# Fitting a minibinder to an SMI1/KNR4 family protein

The target is an SMI1/KNR4 family protein from Eubacteriales, and the sequence used may represent a single domain of it.

Target sequence: MKLILRLLSIDKIEDFEKIYRMVLPEKYKLFIIEFGGGYFGYANIYSLDNSSNYFIMKHKSFVPNVYLPIADNGCGDFYVLKCNGEYCSDKIYYYTHDSQEITETAYHDILEYLLDVGLKAL

The starting design was a minibinder of 66 residues: MALPRLEDFDPSNPVLRIILHSGEREVEIRIDADGNYVSSEDLELSERQVELLELFQAAFAARQRQ

Modelled complex:
Amino acid sequence: MKLILRLLSIDKIEDFEKIYRMVLPEKYKLFIIEFGGGYFGYANIYSLDNSSNYFIMKHKSFVPNVYLPIADNGCGDFYVLKCNGEYCSDKIYYYTHDSQEITETAYHDILEYLLDVGLKAL
Amino acid sequence: MALPRLEDFDPSNPVLRIILHSGEREVEIRIDADGNYVSSEDLELSERQVELLELFQAAFAARQRQ
Repeated sequence: MKLILRLLSIDKIEDFEKIYRMVLPEKYKLFIIEFGGGYFGYANIYSLDNSSNYFIMKHKSFVPNVYLPIADNGCGDFYVLKCNGEYCSDKIYYYTHDSQEITETAYHDILEYLLDVGLKAL
Repeated sequence: MALPRLEDFDPSNPVLRIILHSGEREVEIRIDADGNYVSSEDLELSERQVELLELFQAAFAARQRQ
């Protein structure tokens, strides 16, 4: 019996955007529609499903308010999107909990981040 | 011709590990540099899911050749 992967529906993404008053960026939405969230190599990608143990908003309070944490490294640091008002951009930033600093990464979107991080072998 | 299973892989080959959260279930996919894969469940993947996994596999394989 084949398992059809249960994806985060476009309706759930739109509901998330309405509830939290956000416009999520296009590359992030295209990825999350197909996979919903999970581990991609060493990357832990948060879910937009509010019933998930990895629900993205459970981590929101750990970063400054203009950022949306979308992934972590398992050590208390976050990969985040920067939001200007309601509009979030695909560019990936890094939040270091030790210094509480935000630095710009070379990743223009979540796919670039995953291709770099997800390439690590077990 | 049957596709190889993960236990048939050369144990020295690097493996890209992907774990998806589908509701309350976890589904694991392992992909080697040659494009062989195994999953913890029989999967039916969409065309877009296949395209993205192939992109990840191709990038993974290219890095193993460096």

The site on the target combined a short strand (G38 to F40), the N-terminal stretch beginning at M1, and helical surfaces bearing E34, F35, L115 and D116. The starting binder paired its first strand with the target's strand, ran a loop along the N-terminal stretch, and laid its helix against the helical surfaces.

None of these binders was made or tested, so all structures and effects on binding are predictions. In each round, mutations were applied to the binder that had fared best so far, called the reference.

## The first strand and its neighbours

Round 1 combined H21N, D42G and E44D, and the variant scored below the starting design. Binder H21 had rested against target G38, Y39 and Y54, while binder loop residues D42 and E44 had formed backbone hydrogen bonds with target L3. The variant could not be placed reliably on the target. A smaller side chain at 21 and a more flexible loop are both possible causes.

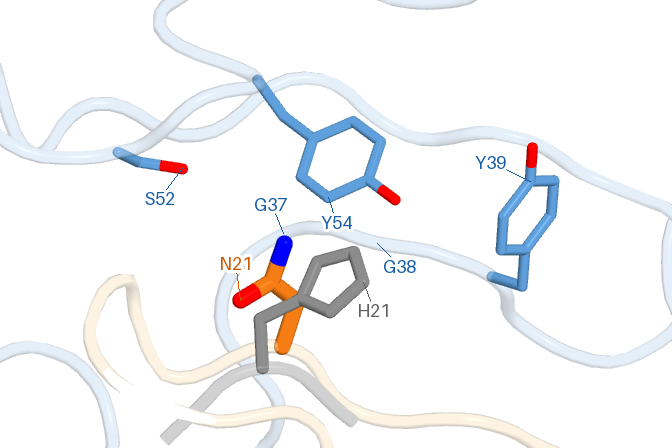
H21N near target G37, G38, Y39 and Y54, with the old side chain gray, the new one orange and target residues blue. Each close-up shows one of several predicted models, with close polar atoms joined by dashes; some don't hold up in repeat predictions, and the text doesn't count them.

In round 2, H21F alone was predicted to boost binding, and this variant became the reference. The phenylalanine kept the histidine's contacts with target G38, Y39 and Y54, and added both packing and a backbone hydrogen bond with target G37. Glycines leave the backbone exposed, so a flat, nonpolar ring probably fitted well over them and beside the tyrosines.

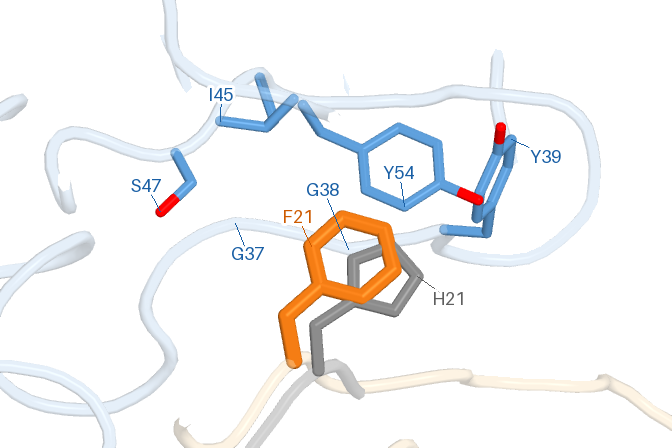
H21F beside target G37, G38, Y39 and Y54.

Round 3 paired F21N with R25N and gave a poorer predicted binder. In place of the ring's broad contact, binder N21 only grazed target G37. Position 25, on the binder's second strand, lost a marginal contact with target L3. The missing ring seems the likelier cause, although the two mutations were not separated.

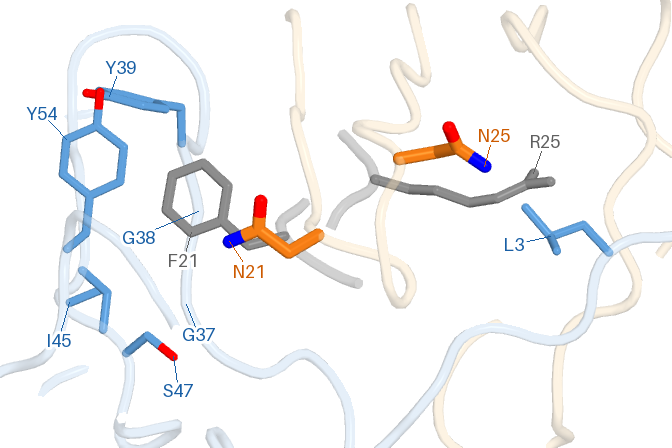
F21N and R25N with target L3, G37, G38, Y39 and Y54.

L20T and F56V, made together in round 4, scored far below the reference. Binder L20 had nestled among target L5, L7, F35 and F40, and F56, on the binder's helix, had met target F31, F40, L111, L114 and L115. Both replacements were smaller and branched close to the backbone, so they may have left this hydrophobic surface underfilled. No dependable complex emerged.

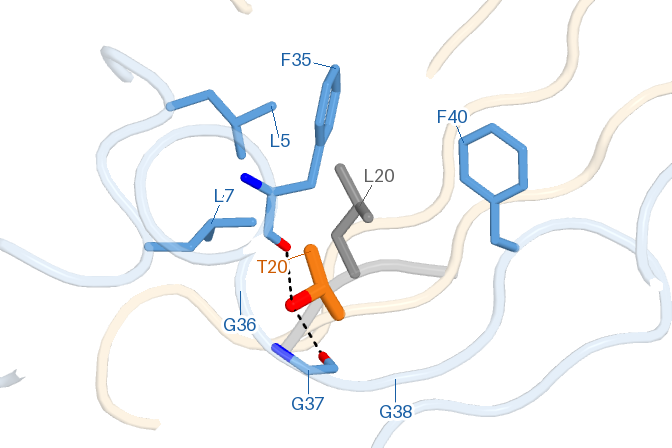
L20T among target L5, L7, F35 and F40.

Round 5 introduced L20E by itself, which was predicted to diminish binding greatly. Again the binder's position was uncertain. The leucines and phenylalanines that had surrounded binder L20 offered nothing to offset a negative charge, and stripping water from a carboxylate is costly. This single change suggested that position 20 needed a nonpolar side chain.

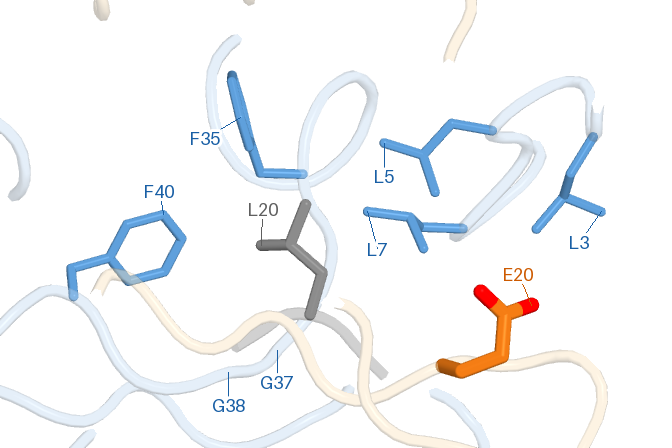
L20E, overlaid on the earlier design's pose, near target L5, L7, F35 and F40.

## The helix and the strand beside it

The calculation favored round 6, R48H with L52I, and both mutations joined F21 in the reference. Binder H48 lay against target E34, as the arginine had. At binder position 52, isoleucine kept the contact with target F35 but exchanged E34 for L111, a more natural partner for a hydrocarbon side chain. Binder E44 also gained a backbone hydrogen bond with target L5, while binder F56 lost touch with target F31. Neither mutation could be credited individually.

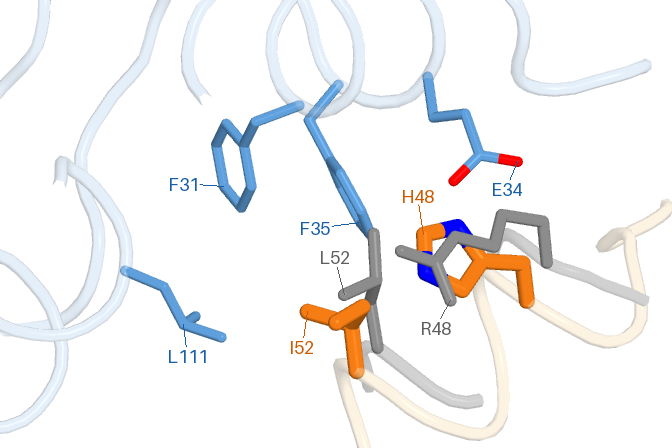
L52I and R48H with target F31, E34, F35 and L111.

Round 7, F21Y with H48R, produced a much poorer predicted binder. Binder Y21 retained the phenylalanine's contacts and added a hydrogen bond to target N44, and the restored R48 still met target E34. Elsewhere, the bond from binder E44 to target L5 and the contact of binder I52 with target L111 disappeared. These modest shifts do not readily explain so large a drop, but they show that an extra hydrogen bond need not mean a better design.

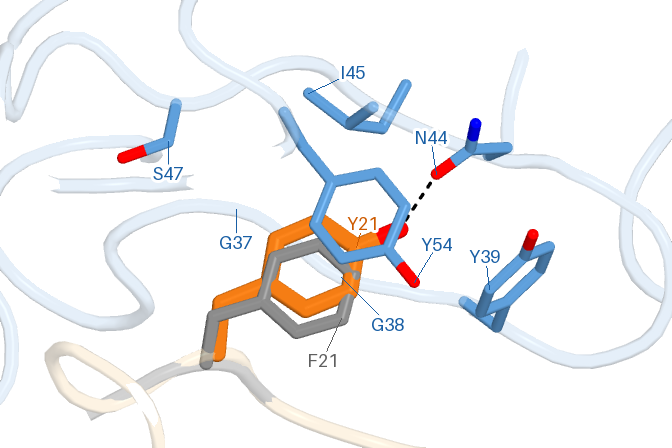
F21Y near target G37, Y39, N44 and Y54.

In round 8, L16A and I52L were strongly disfavored by the calculation, which found no reliable binding position. Binder L16, on the first strand, had leaned on target L119, and binder I52 on target F35 and L111. Earlier references had accommodated leucine at 52, so suspicion falls more on the shortened side chain at 16, though it was never tried alone.

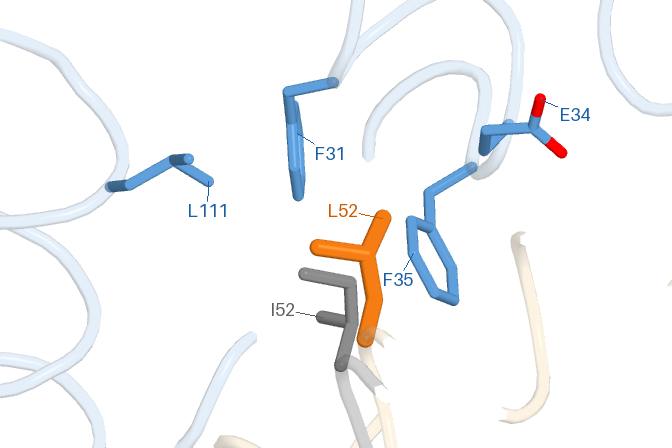
I52L with target F31, E34, F35 and L111.

## The binder's N-terminus and connecting loop

Round 9 made the single mutation A2E, which scored about level with the reference and was not kept. Neither alanine nor glutamate at this position near the binder's N-terminus made lasting contact with the target, so the added charge presumably had little to act on.

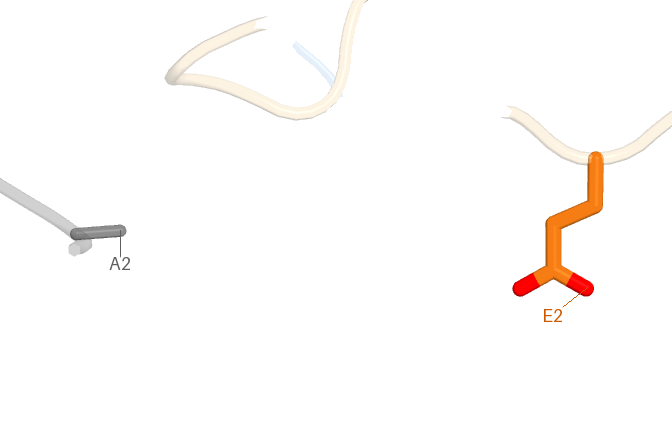
A2E, with the old binder overlaid on the new pose and no target residue close enough to draw.

I29V and E44Y, in round 10, were predicted to diminish binding. Binder position 29 stayed clear of the target with either side chain. Binder E44 had touched target K2 and I4 and made backbone hydrogen bonds with L3 and L5, whereas the tyrosine kept only I4. Its neighbour L43 also let go of target L3. New hydrogen bonds appeared, from binder S22 to the target's R6 backbone and from binder E26 to target Y54, but apparently did not make up for the looser loop.

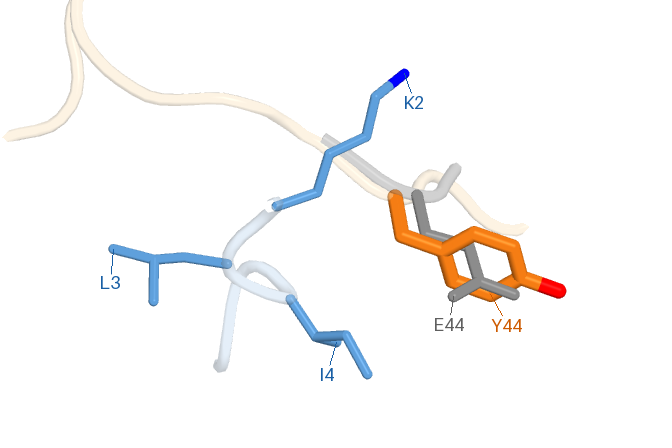
E44Y beside target K2, L3 and I4.

## The hydrophobic surface and its rim

Round 11 brought in L20R and L53K and scored far below the reference, with no trustworthy placement of the binder. Both binder leucines had covered target F35, and L20 had also reached target L5, L7 and F40. Two positive charges on this greasy patch were probably hard to accommodate, in keeping with the result for glutamate at 20.

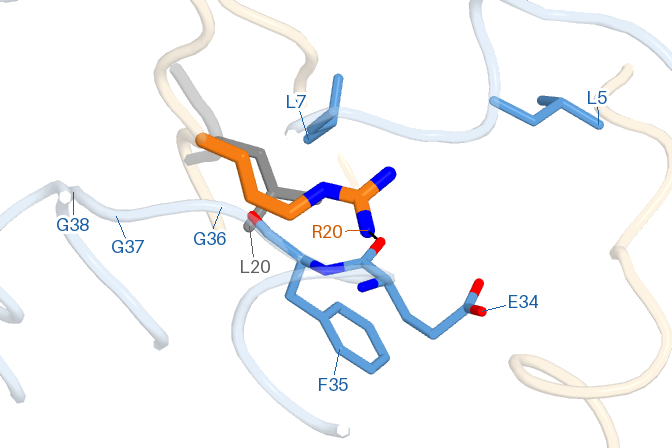
L20R near target L5, L7, E34 and F35.

With F56L alone, round 12 yielded a poorer predicted binder. Binder F56 had spanned target F40, L111, L114 and L115, but leucine reached only L115. Since both side chains are hydrophobic, the loss pointed to size and shape: the broad ring appeared to bridge the target's strand and helix in a way that leucine could not.

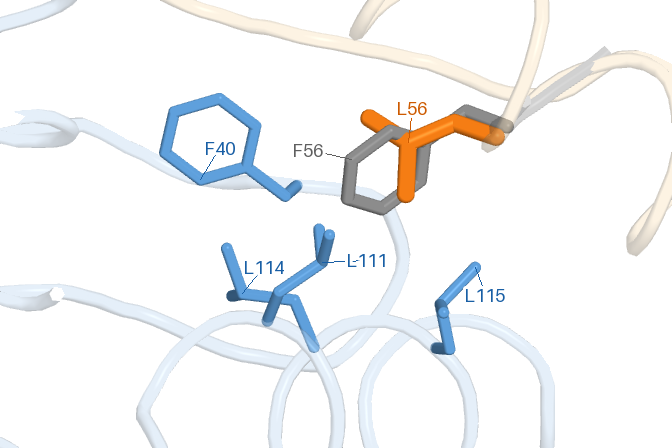
F56L among target F40, L111, L114 and L115.

Round 13 combined S22R, L55I and Q64V. The variant scored above the reference and replaced it, carrying all three forward. Binder S22 had only brushed target L7, whereas the arginine lay along target L5, L8 and F35 and hydrogen-bonded to the backbones of L5 and F35. Arginine can suit such a rim because its long stem covers nonpolar groups while its tip donates hydrogen bonds to carbonyl oxygens.

On the binder's helix, I55 settled more firmly against target L115, and position 64 gave up a faint contact with target L122. The arginine made the most visible difference, but its share of the gain was not isolated.

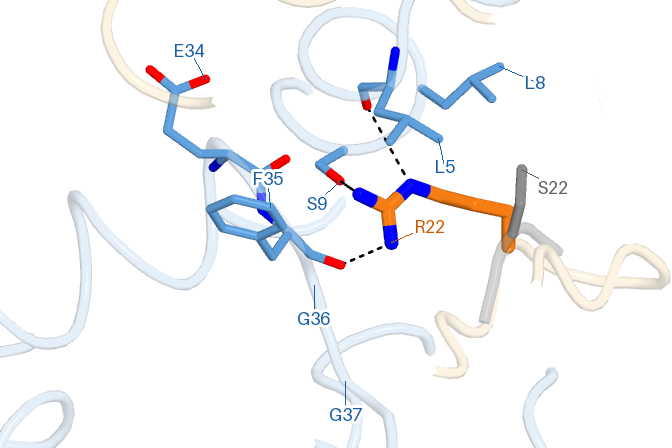
S22R with target L5, L8, E34 and F35.

In round 14, L20P, A59S and R63A were together predicted to diminish binding sharply, and the arrangement of the complex was left unresolved. Proline lacks a backbone NH and fits strands poorly, so it may have distorted the segment where binder L20 met target F35 and F40. Binder A59 had only skimmed target L115 and L119. Binder R63 had formed a salt bridge with target D116, bonded to the L119 backbone and lain against L119 and L122, a reach that alanine cannot match.

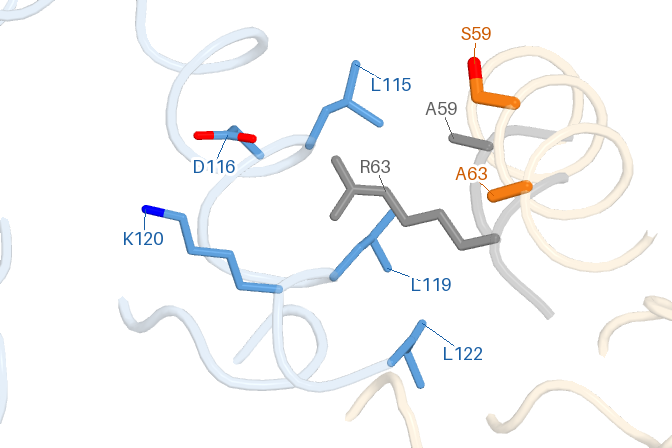
R63A and A59S, overlaid on the earlier design's pose, near target L115, D116, L119 and L122.

The pairing of R22K with F56M in round 15 was heavily disfavored. Binder K22 touched only target L7 and made neither of the arginine's backbone hydrogen bonds, so positive charge alone did not reproduce that fit. Binder M56 kept target F40, L114 and L115 and traded L111 for F31. The contacts changed more at 22, although the flexible methionine may also have been a weaker substitute for the ring.

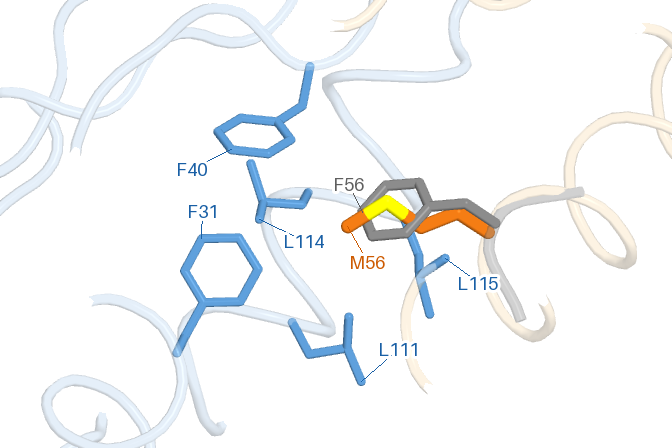
F56M among target F31, F40, L111, L114 and L115.

Round 16 applied R17E, R22L and D42Y, and the result was a far poorer predicted binder. Binder position 17 had paired with the backbone of target G41, but now paired with M1 and L3, suggesting a rearranged interface. Binder L22, unable to donate side-chain hydrogen bonds, met only target L7. Binder Y42 lost the aspartate's hold on target K2 and L3, and the neighbouring loop residues shed contacts too.

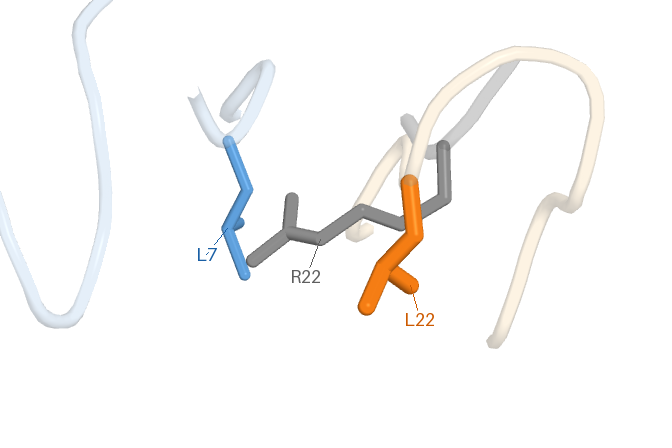
R22L near target L7, with the old binder overlaid on the new pose.

## The resulting complex

The best design overall came from round 13 and carried H21F, S22R, R48H, L52I, L55I and Q64V. It scored far above the starting design, and its interface was predicted with confidence.

Its sequence: MALPRLEDFDPSNPVLRIILFRGEREVEIRIDADGNYVSSEDLELSEHQVEILEIFQAAFAARVRQ

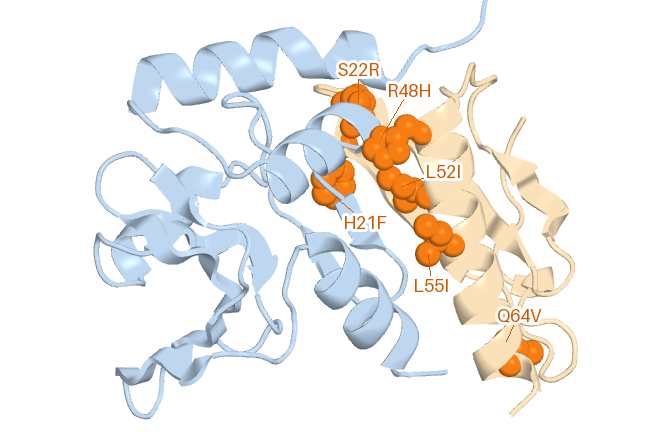
The whole complex, with the target pale blue, the binder pale orange and the side chains that differ from the start as orange spheres.

## What this target wants from a binder

The predictions favored a binder strand that paired through positions 17, 19 and 21 with the backbone of target G41, Y39 and G37. Along it, they favored leucine at 20 against target F35 and F40, phenylalanine at 21 beside target Y39 and Y54, and arginine at 22 reaching the target's L5 and F35 backbones. On the binder's helix, they favored phenylalanine at 56 over target F40, L111, L114 and L115.

The evidence for other positions came from combined mutations. It supported keeping binder L16 against target L119, D42 and E44 along the target's N-terminal stretch, H48 by target E34, hydrophobic side chains at 52, 53 and 55, and R63 opposite target D116.

The calculations argued against placing charge on the central hydrophobic patch, shrinking the rings at 21 and 56, or disturbing the loop's backbone pairing. Even similar side chains deserved caution: leucine at 56 lowered predicted binding on its own, and tyrosine at 21 and lysine at 22 appeared only in much poorer predicted binders.